Designing a minibinder against HypA

The target is hydrogenase maturation factor HypA from Bacillota: MHELSIMVDVLDTALRVAEQNGGKKVTKITLKIGLMSGIMPEYVQSFFDVISKDSIAKGAEIIIEPDPAVFICRKCGEKTTYEVLGPEYVCEDCGSAALRMLSGHGFQIVNVGII

The starting binder has 88 residues: VRRSRQVLFEADDPRRVRLILDYEQVRDERGRLVDQARLSLEQDGFEVSIELPGFRPDEELVRRAREIAEREGAEAALAYIVAEKRRQ

Computed backbone of the complex, before any changes:
């Protein structure tokens, strides 16, 4: 559900960009996907393939740029970067669970390739 | 083998904008040299990349595109180049 609605928005954006720039086909879409976004990157291409099949974006390659999660410890002020999902998140310097997420929760379209 | 990269427009204020025209000769599947160009417009962290197969820009086109970008903005220069591709 969440990935599907986001991929519909991606498709709409890519089609608008192609129309605005005289493109005949969308060939590539590059997405920056936060580790903590709730979006499973491994499903993105297959979702996109389904919703795009009757459009000029059919067959476009989805390229994923990972966006690691950065946390700051509220107790000691040190930052920790996670590149993969883990079972728990604690400050690696002091062991506190009092963390604030600074980045890694977002989703962004960063490039549309057309021909 | 020819290759070039032309920055047609660049500004950081009030917004980051960059228009770049890339050109190279590549070999096709039969080994023949063919022209390949790519036009990229970046605005505020978003980029559009337009492939221009068979397109070979010349100095006059680059000069006109730079003038258009300065006068009317990078999007107008992009449209100019796309139109020139169609004429070839």
């Amino acid at each position: 559900m969440h990935e599907l609605s986001i991929m519909v928005d991606v498709l709409d954006t890519a089609l608008r960009v192609a129309e605005q720039n005289g493109g005949k086909k969308v060939t590539k879409i590059t997405l920056k996907i936060g580790l903590m976004s709730g979006i499973m990157p491994e499903y993105v291409q297959s979702f996109f393939d389904v919703i795009s099949k009757d459009s000029i974006a059919k067959g476009a390659e989805i390229i994923i740029e990972p966006d690691p999660a950065v946390f700051i410890c509220r107790k000691c002020g040190e930052k920790t970067t996670y590149e993969v999902l883990g079972p728990e998140y604690v400050c690696e310097d002091c062991g506190s669970a009092a963390l604030r997420m600074l980045s890694g929760h977002g989703f962004q379209i960063v490039n549309v390739g057309i021909i | 083998v020819r290759r070039s990269r032309q920055v047609l427009f660049e500004a950081d204020d009030p917004r980051r904008v960059r228009l770049i025209l890339d050109y190279e000769q590549v070999r096709d599947e039969r080994g023949r040299l063919v022209d390949q160009a790519r036009l990229s417009l970046e605005q505020d962290g978003f980029e559009v990349s337009i492939e221009l197969p068979g397109f070979r820009p010349d100095e006059e086109l680059v000069r006109r595109a730079r003038e258009i970008a300065e006068r009317e903005g990078a999007e107008a220069a992009l449209a100019y180049i796309v139109a020139e591709k169609r004429r070839q």

The binder's fourth strand pairs with a target strand through backbone hydrogen bonds to V110, V112 and I114. Its side chains meet target residues from I109 to I115, along with V17 on a neighboring helix. Every structure and outcome here is computed, with no experimental measurement. Each variant is made from the template, meaning the best design so far, and all replacements are in the binder.

1. Problem: F46 rests against target V17 and I109 through V112, while S49 hydrogen-bonds to target N111 and pairs with the backbone of V112 and I114. What do F46P and S49P do? Solution: The variant ranks far worse and has no reliable bound arrangement. Proline lacks a backbone NH and distorts strands, so it probably disrupts the pairing.

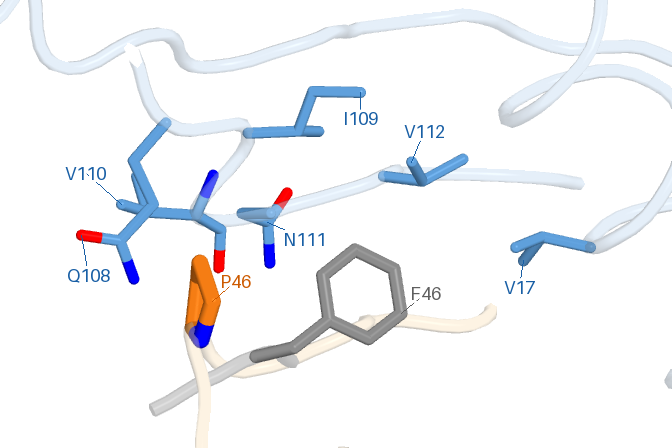
F46P is overlaid on the template's pose near target V17 and Q108 through V112, with the old side chain gray, the new one orange and target residues blue. Only one of the repeated predictions is pictured each time, with dashes for its possible hydrogen bonds; only those that persist from model to model count as bonds in the text.

2. Problem: E47 pairs with target V110 and V112 and hydrogen-bonds to N111, while V48 touches target V17 and I114. How do E47K and V48L fare? Solution: They are predicted to weaken binding greatly, leaving the binder's placement uncertain. The reversed charge, the added bulk or both could be responsible.

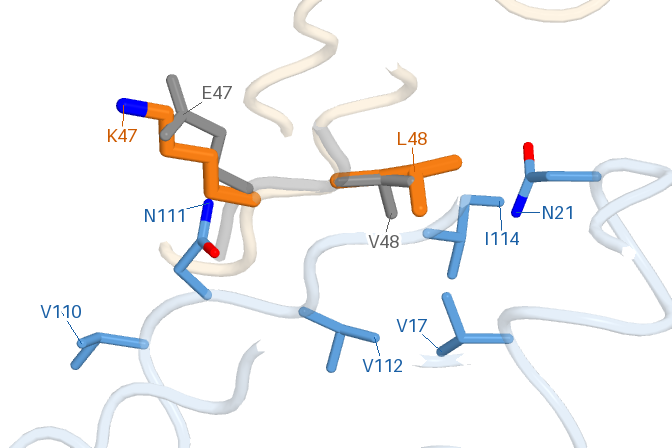
E47K and V48L are overlaid on the template's pose near target V17, N111 and I114.

3. Problem: S49 bonds to target N111, V112 and I114, while E51 pairs with target I114 and touches I115. What follows from S49Y and E51L? Solution: The design ranks far worse, and no dependable complex emerges. Tyrosine may crowd the space serine occupies, though its effect cannot be separated from leucine's.

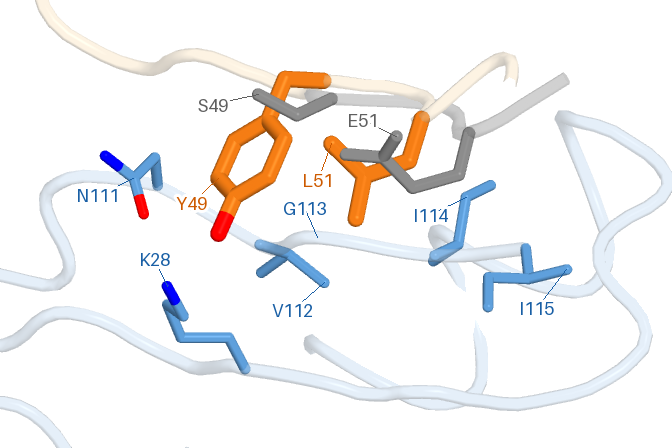
S49Y and E51L appear with target K28 and N111 through I115.

4. Problem: E51 meets target I114 through its backbone and lies against I115. What does E51M do alone? Solution: Predicted binding weakens sharply, with no clear docking position. Methionine could make the same backbone bonds, which suggests that glutamate's charge or polarity matters.

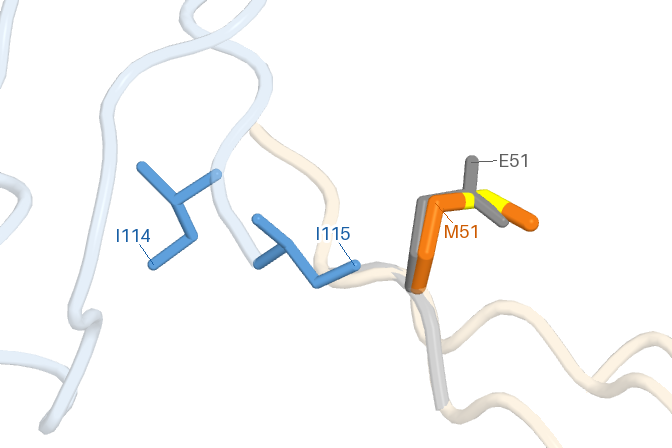
E51M is overlaid on the template's pose beside target I114 and I115.

5. Problem: E47 and S49 both hydrogen-bond to target N111. What happens with E47L and S49W? Solution: This variant ranks far worse and cannot be placed reliably. Hydrophobic side chains probably make poor partners for the asparagine's polar amide.

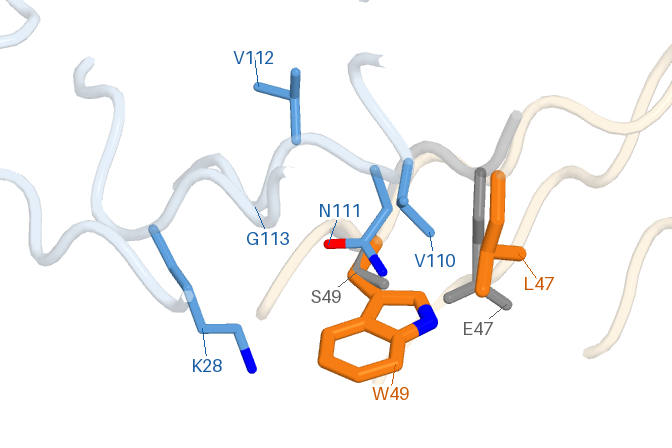
E47L and S49W appear with target K28 and V110 through G113.

6. Problem: F46 and V48 both touch target V17, and also reach I109 and I114 respectively. How do F46Y and V48F compare? Solution: They rank far worse, without a credible bound structure. Both add bulk, which may not fit between the target's helix and strand.

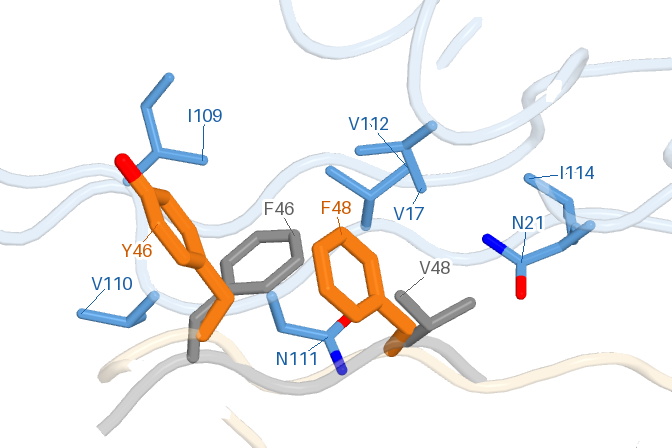
F46Y and V48F are overlaid on the template's pose near target V17, I109 and I114.

7. Problem: G45, in a binder loop, only grazes target Q108 and V110. What does G45K change? Solution: The ranking is about the same, so the template stays. K45 settles against target Q108 while binder E47 loses its packing against N111, and the two effects may cancel.

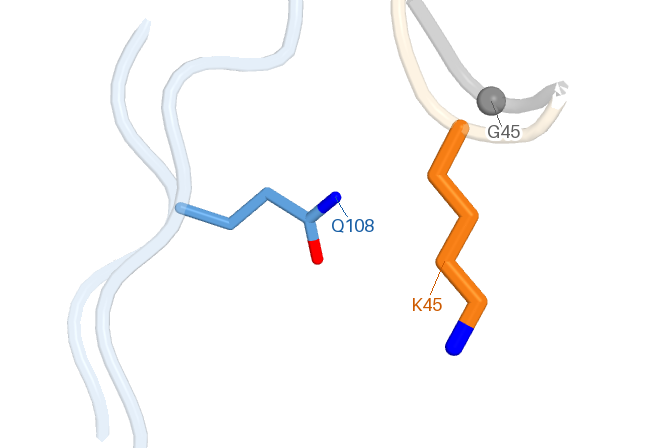
G45K appears beside target Q108.

8. Problem: E47 lies against target N111 and hydrogen-bonds to it. What is the effect of E47R? Solution: It is predicted to weaken binding greatly, and no trustworthy complex forms. Arginine can also hydrogen-bond, but its length or positive charge apparently suits this spot poorly.

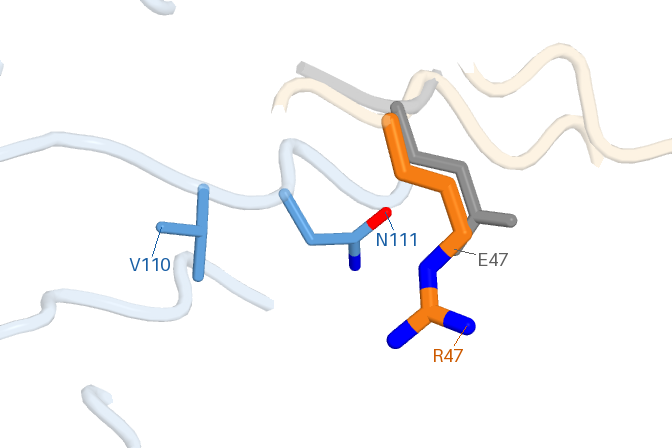
E47R appears with target V110 and N111.

9. Problem: F46 contacts target V17 and the target strand, where E47 bonds to N111. What about F46I with E47Q? Solution: The pair ranks far worse, with the docking unresolved. Isoleucine's branched shape or the loss of glutamate's charge may be the cause.

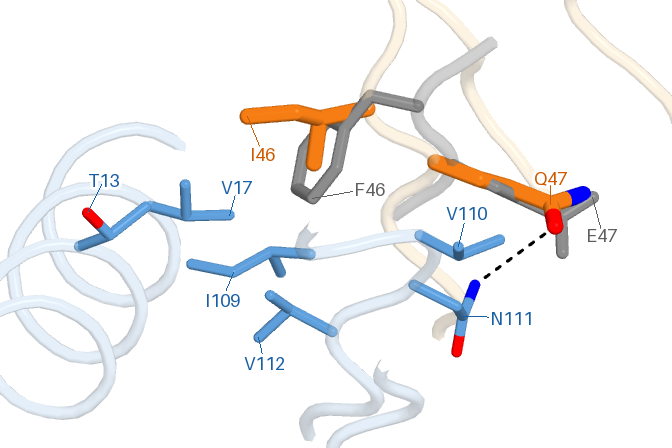
F46I and E47Q appear with target T13, V17 and I109 through V112.

10. Problem: V48 sits against target V17 and I114. How does V48L fare by itself? Solution: It ranks far worse and yields no reliable placement. One extra carbon and a shifted branch point are enough, suggesting a snug site or a need for valine's preference for strands.

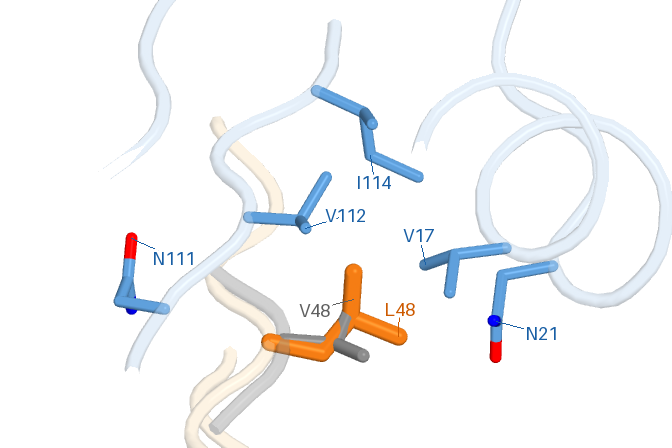
V48L is overlaid on the template's pose near target V17, N21 and I114.

11. Problem: Neither D44, in a binder loop, nor K85, in its second helix, touches the target steadily. What do D44R and K85R do? Solution: The variant ranks better and becomes the template. Neither arginine gains a steady contact, and binder R86 now lies near the like charge of target K24. These contacts do not explain the gain.

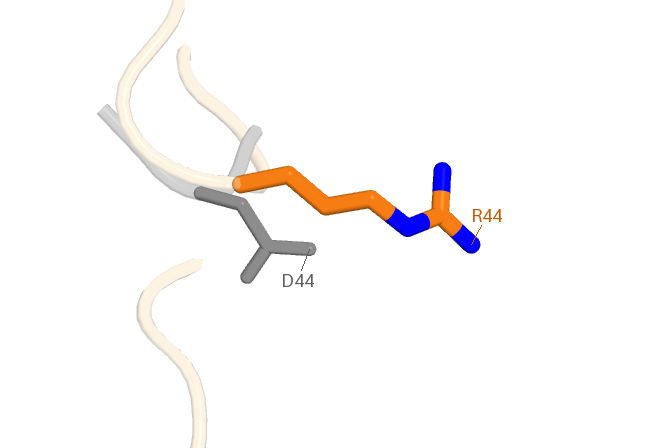
D44R is shown with no target residue close enough to draw.

12. Problem: R86, in the binder's second helix, hydrogen-bonds to the backbone of target G22 and sits near K24. What follows from R86D? Solution: The replacement is predicted to strengthen binding and is carried forward. D86 loses the hydrogen bond and only brushes K24, so relief of charge repulsion is a likelier reason than a salt bridge.

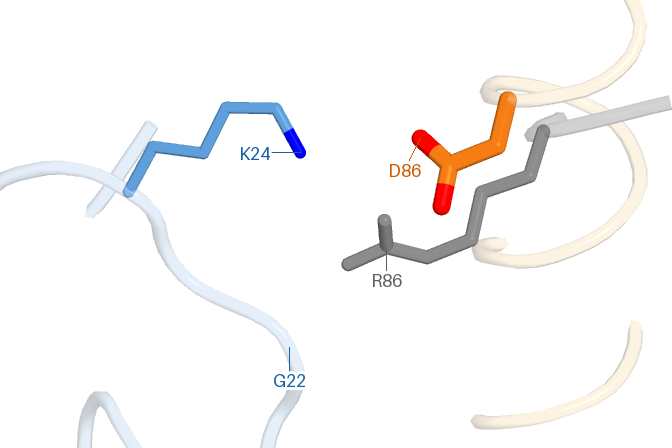
R86D appears with target G22 and K24.

13. Problem: F46 now touches target V17, I109, N111 and V112, and I50 touches target I114. How do F46M and I50L fare? Solution: Together they rank better, and both enter the template. M46 keeps only the I109 contact, while L50 reaches both I114 and I115. Wider hydrophobic packing by leucine or methionine's flexibility may help, but neither replacement is tested alone.

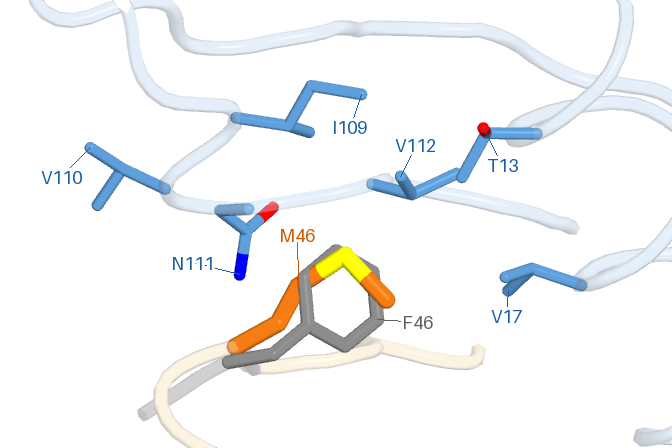
F46M appears with target T13, V17 and I109 through V112.

14. Problem: S49 hydrogen-bonds to target N111, and L50 rests against target I114 and I115. What happens with S49L and L50D? Solution: The design ranks far worse, with no convincing bound arrangement. The likely costs are the loss of serine's hydroxyl and a charge placed against hydrophobic side chains.

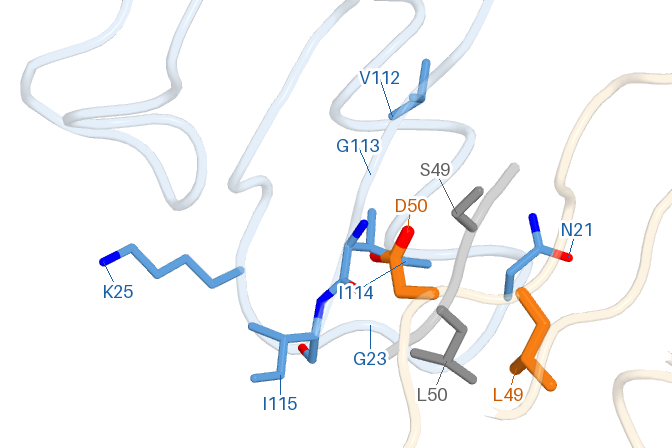
S49L and L50D are overlaid on the template's pose near target V112 through I115.

15. Problem: M46 touches target I109, and E47 hydrogen-bonds to target N111. What do M46L and E47K do? Solution: They rank worse than the template. L46 still meets I109, and K47 keeps the backbone pairing and its packing against N111. The hydrogen bond to N111 disappears, which may account for the decline.

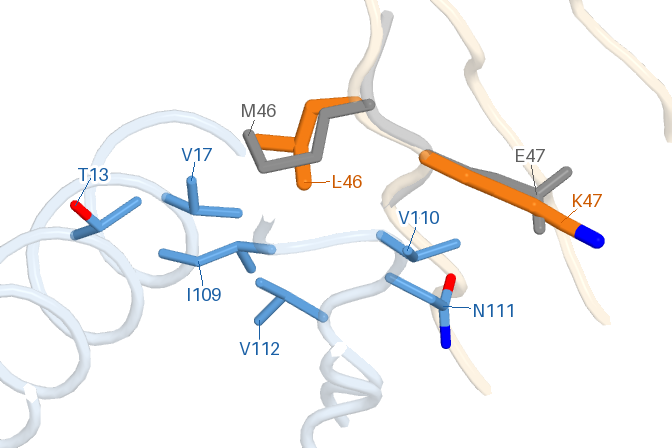
M46L and E47K appear with target T13, V17 and I109 through V112.

16. Problem: E47 bonds to target N111, while L50 spans target I114 and I115. How do E47L and L50I compare? Solution: Binding is predicted to weaken greatly. Backbone pairing survives, but L47 makes no hydrogen bond to N111, and neither I50 nor binder P53 lies against I115. Both the polar and the hydrophobic losses probably contribute.

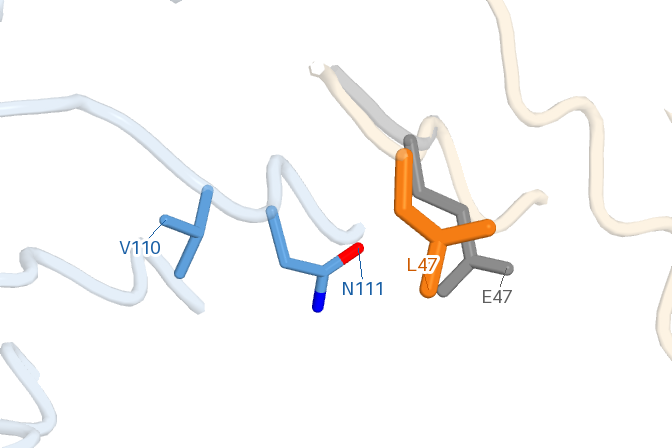
E47L appears with target V110 and N111.

17. Problem: E51 still pairs with target I114 and touches I115. What does E51L do alone? Solution: It ranks far worse, and the binder has no dependable position. As with methionine, a hydrophobic side chain seems unable to stand in for glutamate, although the contacts do not show why.

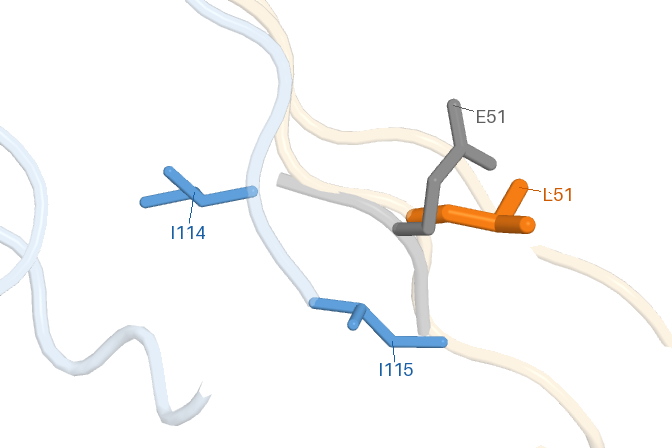
E51L is overlaid on the template's pose beside target I114 and I115.

The best design is variant 13, which carries D44R, F46M, I50L, K85R and R86D and ranks far better than the start: VRRSRQVLFEADDPRRVRLILDYEQVRDERGRLVDQARLSLEQRGMEVSLELPGFRPDEELVRRAREIAEREGAEAALAYIVAERDRQ

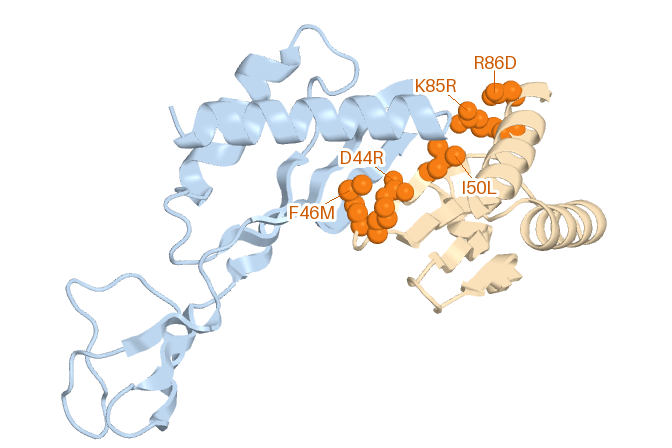
The final complex shows the target in pale blue and the binder in pale orange, with side chains that differ from the start as orange spheres.

The final interface is predicted with confidence. The predictions favor a binder strand whose positions 47, 49 and 51 pair with the backbone of target V110, V112 and I114. They favor polar side chains there: E47 and S49 to hydrogen-bond with target N111, and E51 beside I115. The alternating positions suit hydrophobic residues of particular shapes, with M46 against target I109, the compact V48 against V17, N21 and I114, and L50 against I114 and I115. Binder P53 adds packing against I115.

At the edges, binder G45 hydrogen-bonds to target Q108, binder L78 touches N21, and binder R85 bonds to the backbone of G22. Near target K24, aspartate is favored over arginine at binder position 86. The predictions argue against extra bulk at 48, positive charge at 47 and hydrophobic replacements at 51. On the evidence of paired replacements only, they also disfavor proline at 46 and 49, leucine at 47, large side chains at 49 and aspartate at 50.